The target is a DUF2383 domain-containing protein from Oscillospiraceae.

Target sequence: MLTEAELLQYIYQTTEMGRDGIQSVLPHAEDETFHQALEQQLTEYEKLYGATGKMLRERGQEPKGLNPMVKASSEMMSAMKTMADHSTSKIAEMMIQGNTMGMTKSLKHLHDYHGKDERVRDLANKLLKTEEANIQQMKKFL

Starting binder sequence: MSRRVRRRKRRFERRHGLAAMFFAIMEAQDILNELEAEHGDPDEEEEEDLLDEAFDRALDDLERFL

Here is the predicted structure of the unmutated complex.
Amino acid sequence: MLTEAELLQYIYQTTEMGRDGIQSVLPHAEDETFHQALEQQLTEYEKLYGATGKMLRERGQEPKGLNPMVKASSEMMSAMKTMADHSTSKIAEMMIQGNTMGMTKSLKHLHDYHGKDERVRDLANKLLKTEEANIQQMKKFL
Amino acid sequence: MSRRVRRRKRRFERRHGLAAMFFAIMEAQDILNELEAEHGDPDEEEEEDLLDEAFDRALDDLERFL
């Protein structure tokens, strides 16, 4: 069973991953419409990330992001650079895969949360809606 | 993170792709959160051991699935 703080820390970490994942692919998104779609998704993750961090601090919790060694941002950027296929379709495919896995984990976390905090539950539901909308948007670019 | 685990992480990414690696990152973070909660305020050296364990378990689980 998850506490409010544990669910919020998950949301903070998964929105950080969503933000950083989009940032890693943006330099390779050459199609203008596709690039704009990714920028919109980035903005939504940044909003959720910020709102979640604020909610944690309001509750006396220090937001804990992804461990830098777990994330290894420079390794992610390097892997994107060396990838053989940077087409719009390939990047969209990767985004769908990542968002689907993220939505699955987010659903499991929300189902493990049995608390009564409506603000926390609303934030988790907004994350789920964002993840689903992002998948539907990326489908258009396959 | 030890050199061994960093090398394993790179090999996993090359073998299974970036999407699988992103999933491994999130799984490893979930496991790390559990290990840190059980351990109770690890120092930097203990944190490295927990990090290695978290990543090894995440990759073990995913390689069995894949």
């Amino acid at each position: 069973m998850l506490t409010e703080a544990e669910l919020l820390q998950y949301i903070y970490q998964t929105t950080e991953m969503g933000r950083d994942g989009i940032q890693s692919v943006l330099p390779h998104a050459e199609d203008e419409t596709f690039h704009q779609a990714l920028e919109q998704q980035l903005t939504e993750y940044e909003k959720l990330y910020g709102a979640t961090g604020k909610m944690l601090r309001e509750r006396g919790q220090e937001p804990k992001g992804l461990n830098p060694m777990v994330k290894a941002s420079s390794e992610m950027m390097s892997a994107m650079k060396t990838m053989a296929d940077h087409s719009t379709s390939k990047i969209a495919e990767m985004m769908i895969q990542g968002n689907t896995m993220g939505m699955t984990k987010s659903l499991k976390h929300l189902h493990d949360y049995h608390g009564k905090d409506e603000r926390v539950r609303d934030l988790a539901n907004k994350l789920l809606k964002t993840e689903e909308a992002n998948i539907q948007q990326m489908k258009k670019f396959l | 993170m030890s050199r061994r685990v960093r090398r394993r992480k790179r090999r996993f990414e090359r073998r299974h792709g970036l999407a699988a690696m992103f999933f491994a990152i999130m799984e490893a973070q979930d496991i790390l959160n559990e290990l840190e909660a059980e351990h109770g305020d690890p120092d930097e050296e203990e944190e490295e051991d927990l990090l290695d364990e978290a990543f090894d378990r995440a990759l073990d689980d995913l390689e069995r699935f894949l």

All structures and binding effects described here are computed predictions, not measurements.

## Design 1: F23Y and Q29R

The binder is altered by F23Y and Q29R, both in helix 2, and its predicted grip on the target loosens. Tyr23 keeps the phenylalanine's contact with target Met101 but not with Lys105. Arg29 still lies against target Gln13 and Leu66, but lacks the glutamine's hydrogen bond to the Asn67 backbone. That bond is a plausible cost, although the substitutions cannot be judged separately. The starting binder remains the baseline.

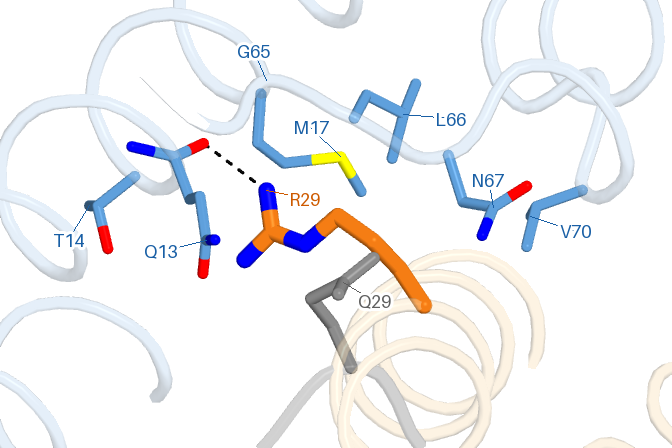
Q29R near target Gln13, Leu66 and Asn67, with the old side chain gray, the new one orange and target residues blue. Here and below, any dashes link polar atoms that lie close in one sampled model; the text goes by what most predictions agree on, which may be fewer bonds.

## Design 2: K9Q and F22I

Computed against the baseline, K9Q with F22I is negative for binding. In helix 1, Lys9 forms a salt bridge with target Glu75 and a hydrogen bond to the Met69 backbone, whereas Gln9 only grazes target Ser73. In helix 2, Phe22 rests against target Met17 and Met76, while Ile22 scarcely reaches Met76. The missing charge, the missing ring or both could be responsible, and neither substitution is kept.

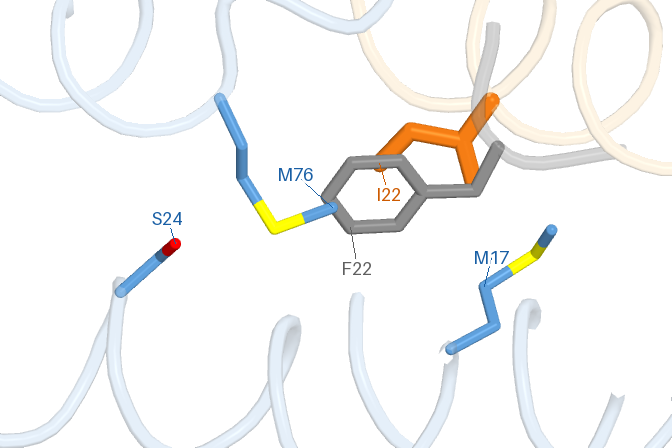
F22I with target Met17, Ser24 and Met76.

## Design 3: L51A

Under L51A, in helix 3, predicted affinity hardly moves. Leu51 contacts target Asn67 and Met69, and alanine retains only Met69. Elsewhere, binder Leu18 and Ile25 gain methionine contacts, while the salt bridge from Lys9 to target Glu75 disappears. These shifts may offset one another, and leucine's full bulk seems unnecessary. The baseline is unchanged.

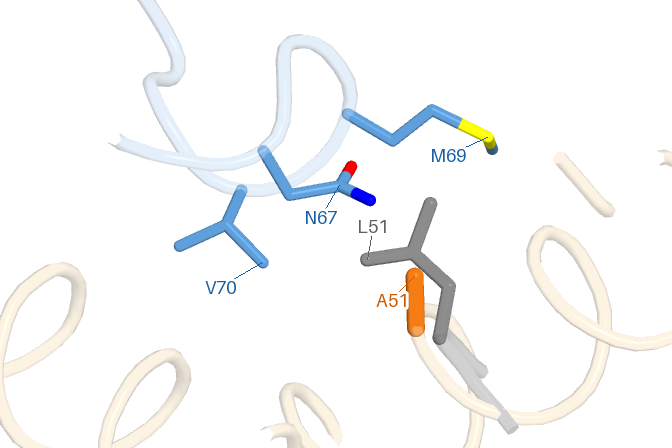
L51A beside target Asn67, Met69 and Val70.

## Design 4: E47N

With E47N, the binder is expected to hold the target much as before. Glu47, in helix 3, hydrogen-bonds to target Asn67, while the shorter asparagine finds no lasting partner. The bond appears to be worth little, perhaps because water can satisfy the same groups. Glu47 stays.

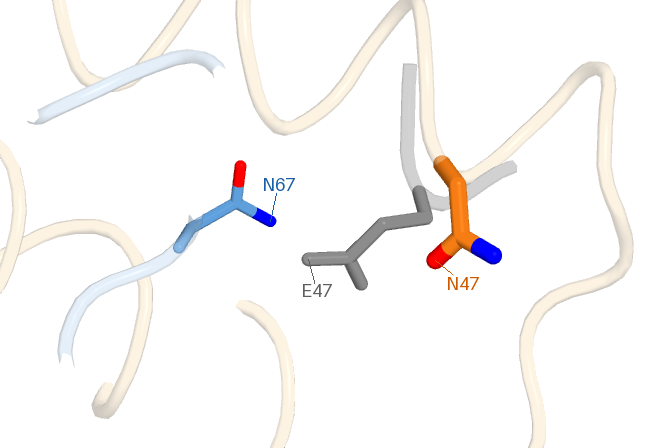
E47N and target Asn67.

## Design 5: E47T

The same position is altered by E47T, leaving the modelled grip about as it was. Threonine also gives up the bond to target Asn67 and makes no persistent contact in return. Since differently shaped neutral residues are tolerated, neither the charge nor the reach of Glu47 seems important. The baseline stands.

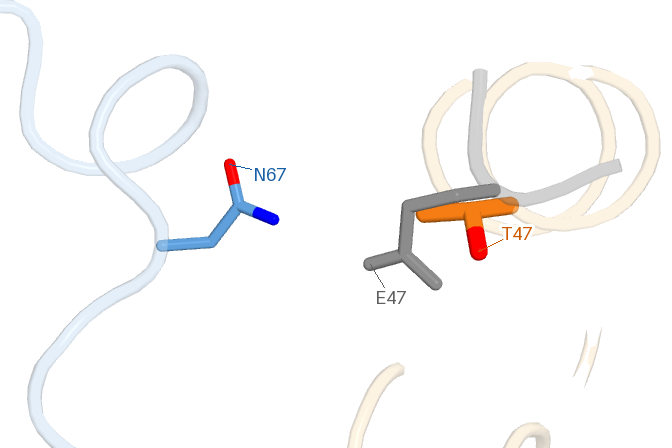
E47T and target Asn67.

## Design 6: F23G

For F23G, the computed outcome is positive for binding. Phe23, in helix 2, leans on target Met101 and Lys105, whereas glycine merely brushes Met101. These reduced contacts do not explain the gain. One possibility is that the ring keeps the helix from settling comfortably against the target, which would also fit the result with tyrosine in design 1. F23G enters the baseline.

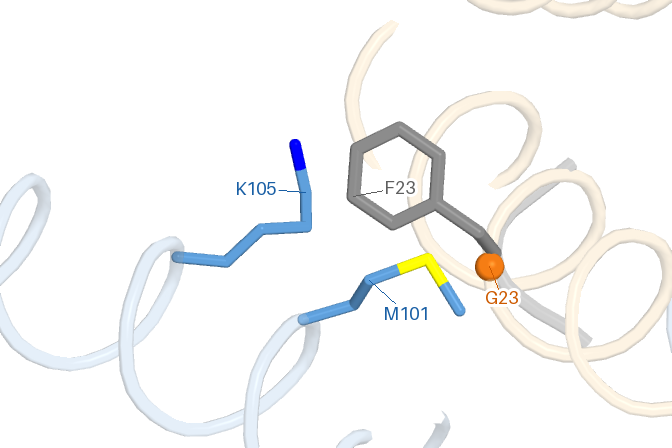
F23G facing target Met101 and Lys105.

## Design 7: Q29N

Under Q29N, predicted affinity moves sharply downward. Locally, little seems lost: Asn29 preserves the contact with target Leu66 and the bond to the Asn67 backbone, and now hydrogen-bonds to Gln13. Farther away, binder Met1 and Lys9 lose their contacts with target Met69, and binder Leu18 leaves target Met80. The shorter amide may reach its partners only by shifting the binder. Gln29 is retained.

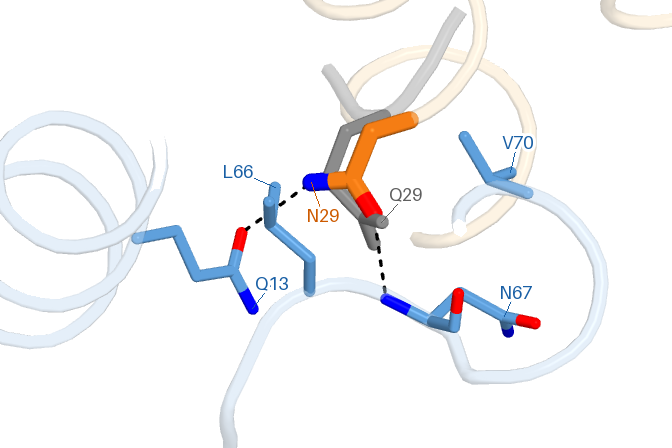
Q29N among target Gln13, Leu66, Asn67 and Val70.

## Design 8: A19G

With A19G, the binder is predicted to bind more avidly. Ala19, in helix 2, sits against target Gln97, while glycine lightly touches Met94, Gln97, Gly98 and Met101. The backbone of binder Ala20 gains a hydrogen bond to target Gln97, and binder Phe22 and Met26 reach target Gly21 and Tyr10, respectively.

Removing the methyl group probably lets the helix lie closer, enough to outweigh glycine's usual cost to helix stability. A19G joins F23G, one helical turn away, in the baseline.

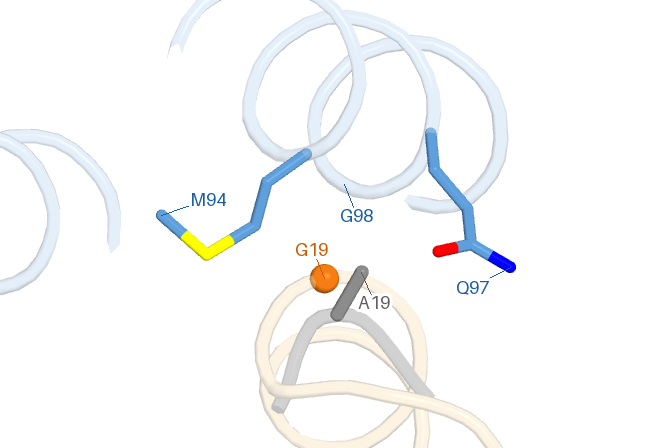
A19G opposite target Met94, Gln97 and Gly98.

## Design 9: K9Q

The binder is altered by K9Q alone, and its modelled grip is greatly loosened. Gln9 hydrogen-bonds to target Ser73 in place of the lysine's links to Glu75 and the Met69 backbone. Binder Phe22 also loses target Gly21. A neutral amide cannot replace a salt bridge, so the lysine's charge and reach likely help position helix 1. Lys9 stays.

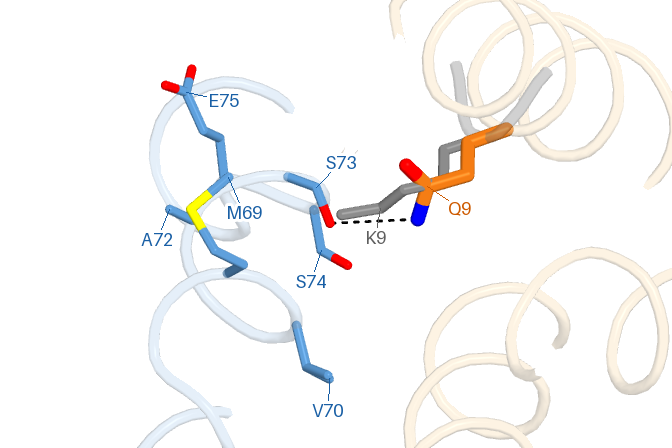
K9Q with target Met69, Ser73 and Glu75.

## Design 10: K9Q and I25V

Computed against the baseline, K9Q with I25V is strongly negative for binding. Gln9 only skims target Ser73 and Ser74. In helix 2, Val25 keeps the isoleucine's contact with target Met17 but exchanges Val70 and Lys71 for Met76. K9Q alone already brings a large predicted loss, and valine does not rescue it. Both substitutions are dropped.

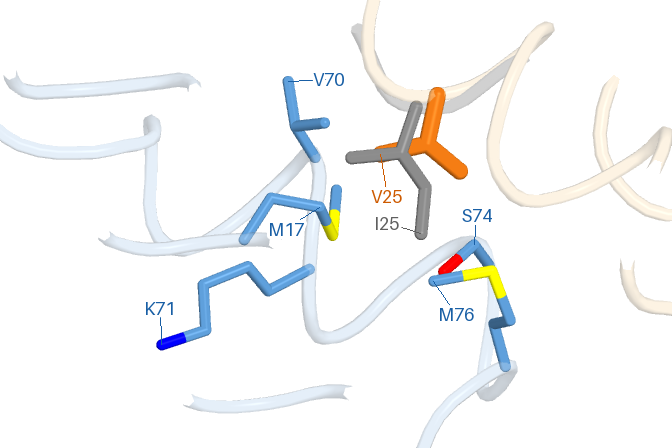
I25V near target Met17, Val70, Lys71 and Met76.

## Design 11: I25V

Under I25V alone, computed affinity moves downward. Val25 still meets target Met17 and Val70 but no longer reaches Lys71. Both side chains are branched and hydrophobic, so the difference probably lies in isoleucine's extra carbon filling the space between these target residues. The baseline keeps Ile25.

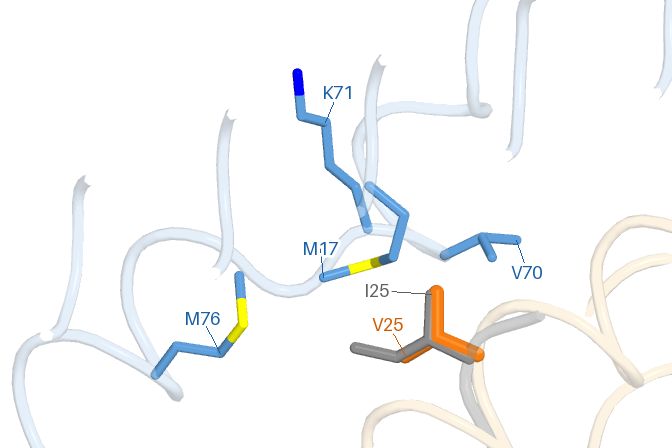
I25V with target Met17, Val70, Lys71 and Met76.

## Design 12: K9Q and F55L

With K9Q and F55L, the binder is expected to bind far less avidly. Gln9 makes only glancing contact with target Val70, Ala72 and Glu75, without the lysine's polar bonds. In helix 3, Phe55 rests on target Val70, while Leu55 has no consistent partner. The ring may be useful, but K9Q could account for the decline by itself. Neither substitution is carried forward.

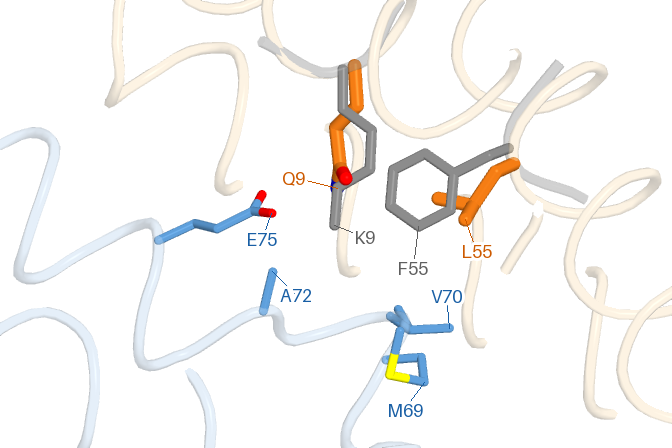
K9Q and F55L with target Met69, Val70, Ala72 and Glu75.

## Design 13: Q29N

The baseline, now carrying both glycines, is altered by Q29N, and its predicted grip weakens. Asn29 engages target Gln13, Leu66 and Asn67 as in design 7, and adds Val70. Binder Lys9, however, trades its bonds with target Met69 and Glu75 for one to the Ser73 backbone. Again the losses are distant, suggesting that glutamine's length helps align the whole interface. Gln29 stays.

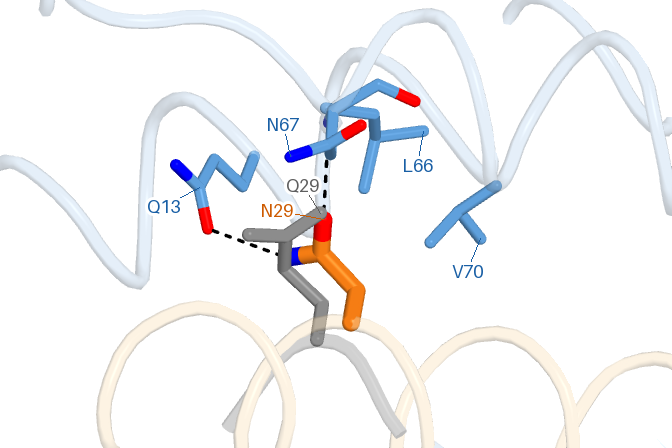
Q29N beside target Gln13, Leu66, Asn67 and Val70.

## Design 14: G19S

For G19S, the computed outcome is negative for binding. Where glycine makes only light contact, serine presses against target Met94 and Gln97 and hydrogen-bonds to the latter. Yet binder Ala20 loses its backbone bond to target Gln97, and binder Phe22 and Leu62 part from target Gly21 and Met101, respectively. Like alanine, serine seems to act as a spacer that holds its neighbors off the target. Gly19 is kept.

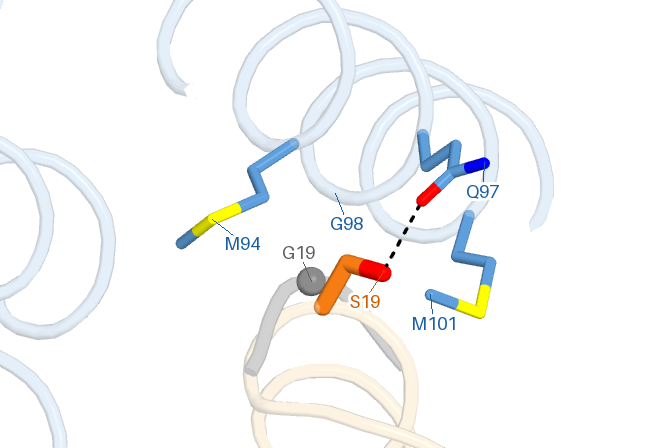
G19S opposite target Met94, Gln97, Gly98 and Met101.

## Design 15: E27Q

Under E27Q, in helix 2, modelled affinity stays roughly level. Gln27 still lies along target Lys105, with a hydrogen bond replacing the glutamate's salt bridge. The charge may be dispensable because binder Asp30 also pairs with that lysine. The baseline retains Glu27.

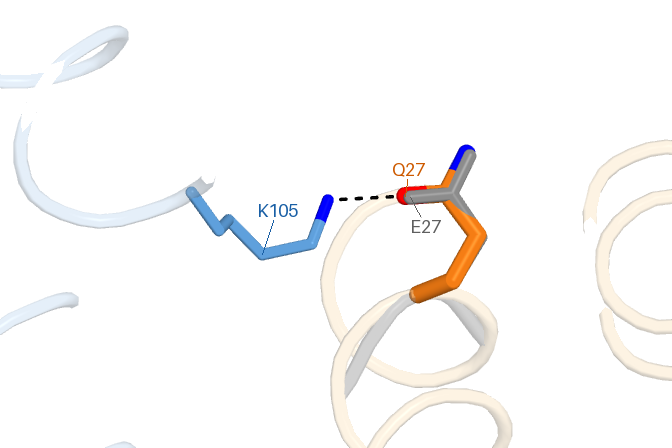
E27Q and target Lys105.

## Design 16: L51V and F65V

With L51V and F65V, both in helix 3, the binder is predicted to bind more avidly. In the baseline, Leu51 contacts only target Met69, whereas Val51 meets Val70 as well. Binder Glu47 also settles against target Met69, although Met1 and Lys9 of the binder lose their contacts with it. Position 65 has no sustained target contact with either side chain.

Compact, branched valine may suit this hydrophobic patch, but an indirect contribution from F65V cannot be excluded. Both substitutions enter the baseline.

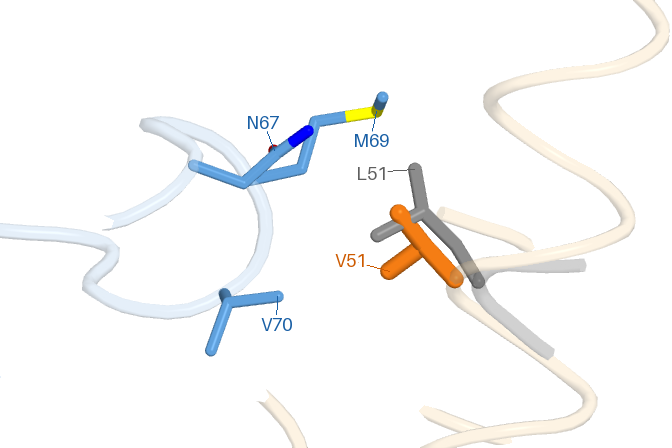
L51V beside target Asn67, Met69 and Val70.

## Design 17: N33M and V51L

The binder is altered by N33M and V51L, and its computed grip becomes much looser. In helix 2, Asn33 hydrogen-bonds to target Gln13, which the nonpolar methionine only grazes. Restoring Leu51 removes that position's contact with target Val70, and binder Glu47 comes away from target Met69. Both the lost bond and the poorer packing may contribute, in unknown shares. Neither substitution is kept.

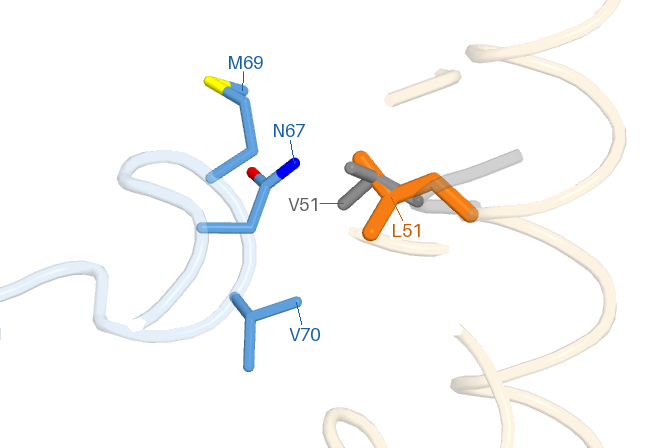
V51L with target Asn67, Met69 and Val70.

## What the predictions favor

Design 16 is the best overall. It carries A19G, F23G, L51V and F65V, and is predicted to bind far better than the starting binder, with a confidently modelled interface.

Final binder sequence: MSRRVRRRKRRFERRHGLGAMFGAIMEAQDILNELEAEHGDPDEEEEEDLVDEAFDRALDDLERVL

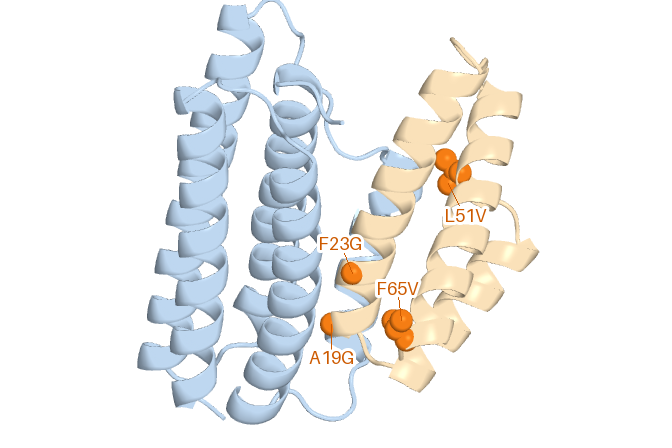
The whole final complex, with the target pale blue, the binder pale orange and side chains that differ from the start as orange spheres.

The predictions favor a binder whose helix 2 lies close to the target, with glycine at positions 19 and 23 facing the surface around target Gln97 and Met101. Hydrophobic residues surround these glycines: binder Leu18 meets target Ala79, Met80 and Met94, while binder Phe22, Ile25 and Met26 gather around target Met17. Of these, only Ile25 is varied alone, and it is preferred to valine. In helix 3, Val51 and Phe55 cover the patch at target Met69 and Val70, though the predicted benefit of Val51 is seen only together with F65V.

Among polar positions, the predictions favor a long, positive side chain at 9, opposite target Glu75, and glutamine at 29, reaching the target's Asn67 backbone. A hydrogen-bonding residue at 33 for target Gln13 is probably worth keeping. Positions 27 and 47 tolerate the neutral polar replacements tried.

The changes to avoid are adding side chains at 19, restoring an aromatic ring at 23, neutralizing Lys9, and shortening Ile25 or Gln29. A new local hydrogen bond deserves caution: Gln9, Ser19 and Asn29 can each form one, yet each costs contacts elsewhere and lowers predicted binding.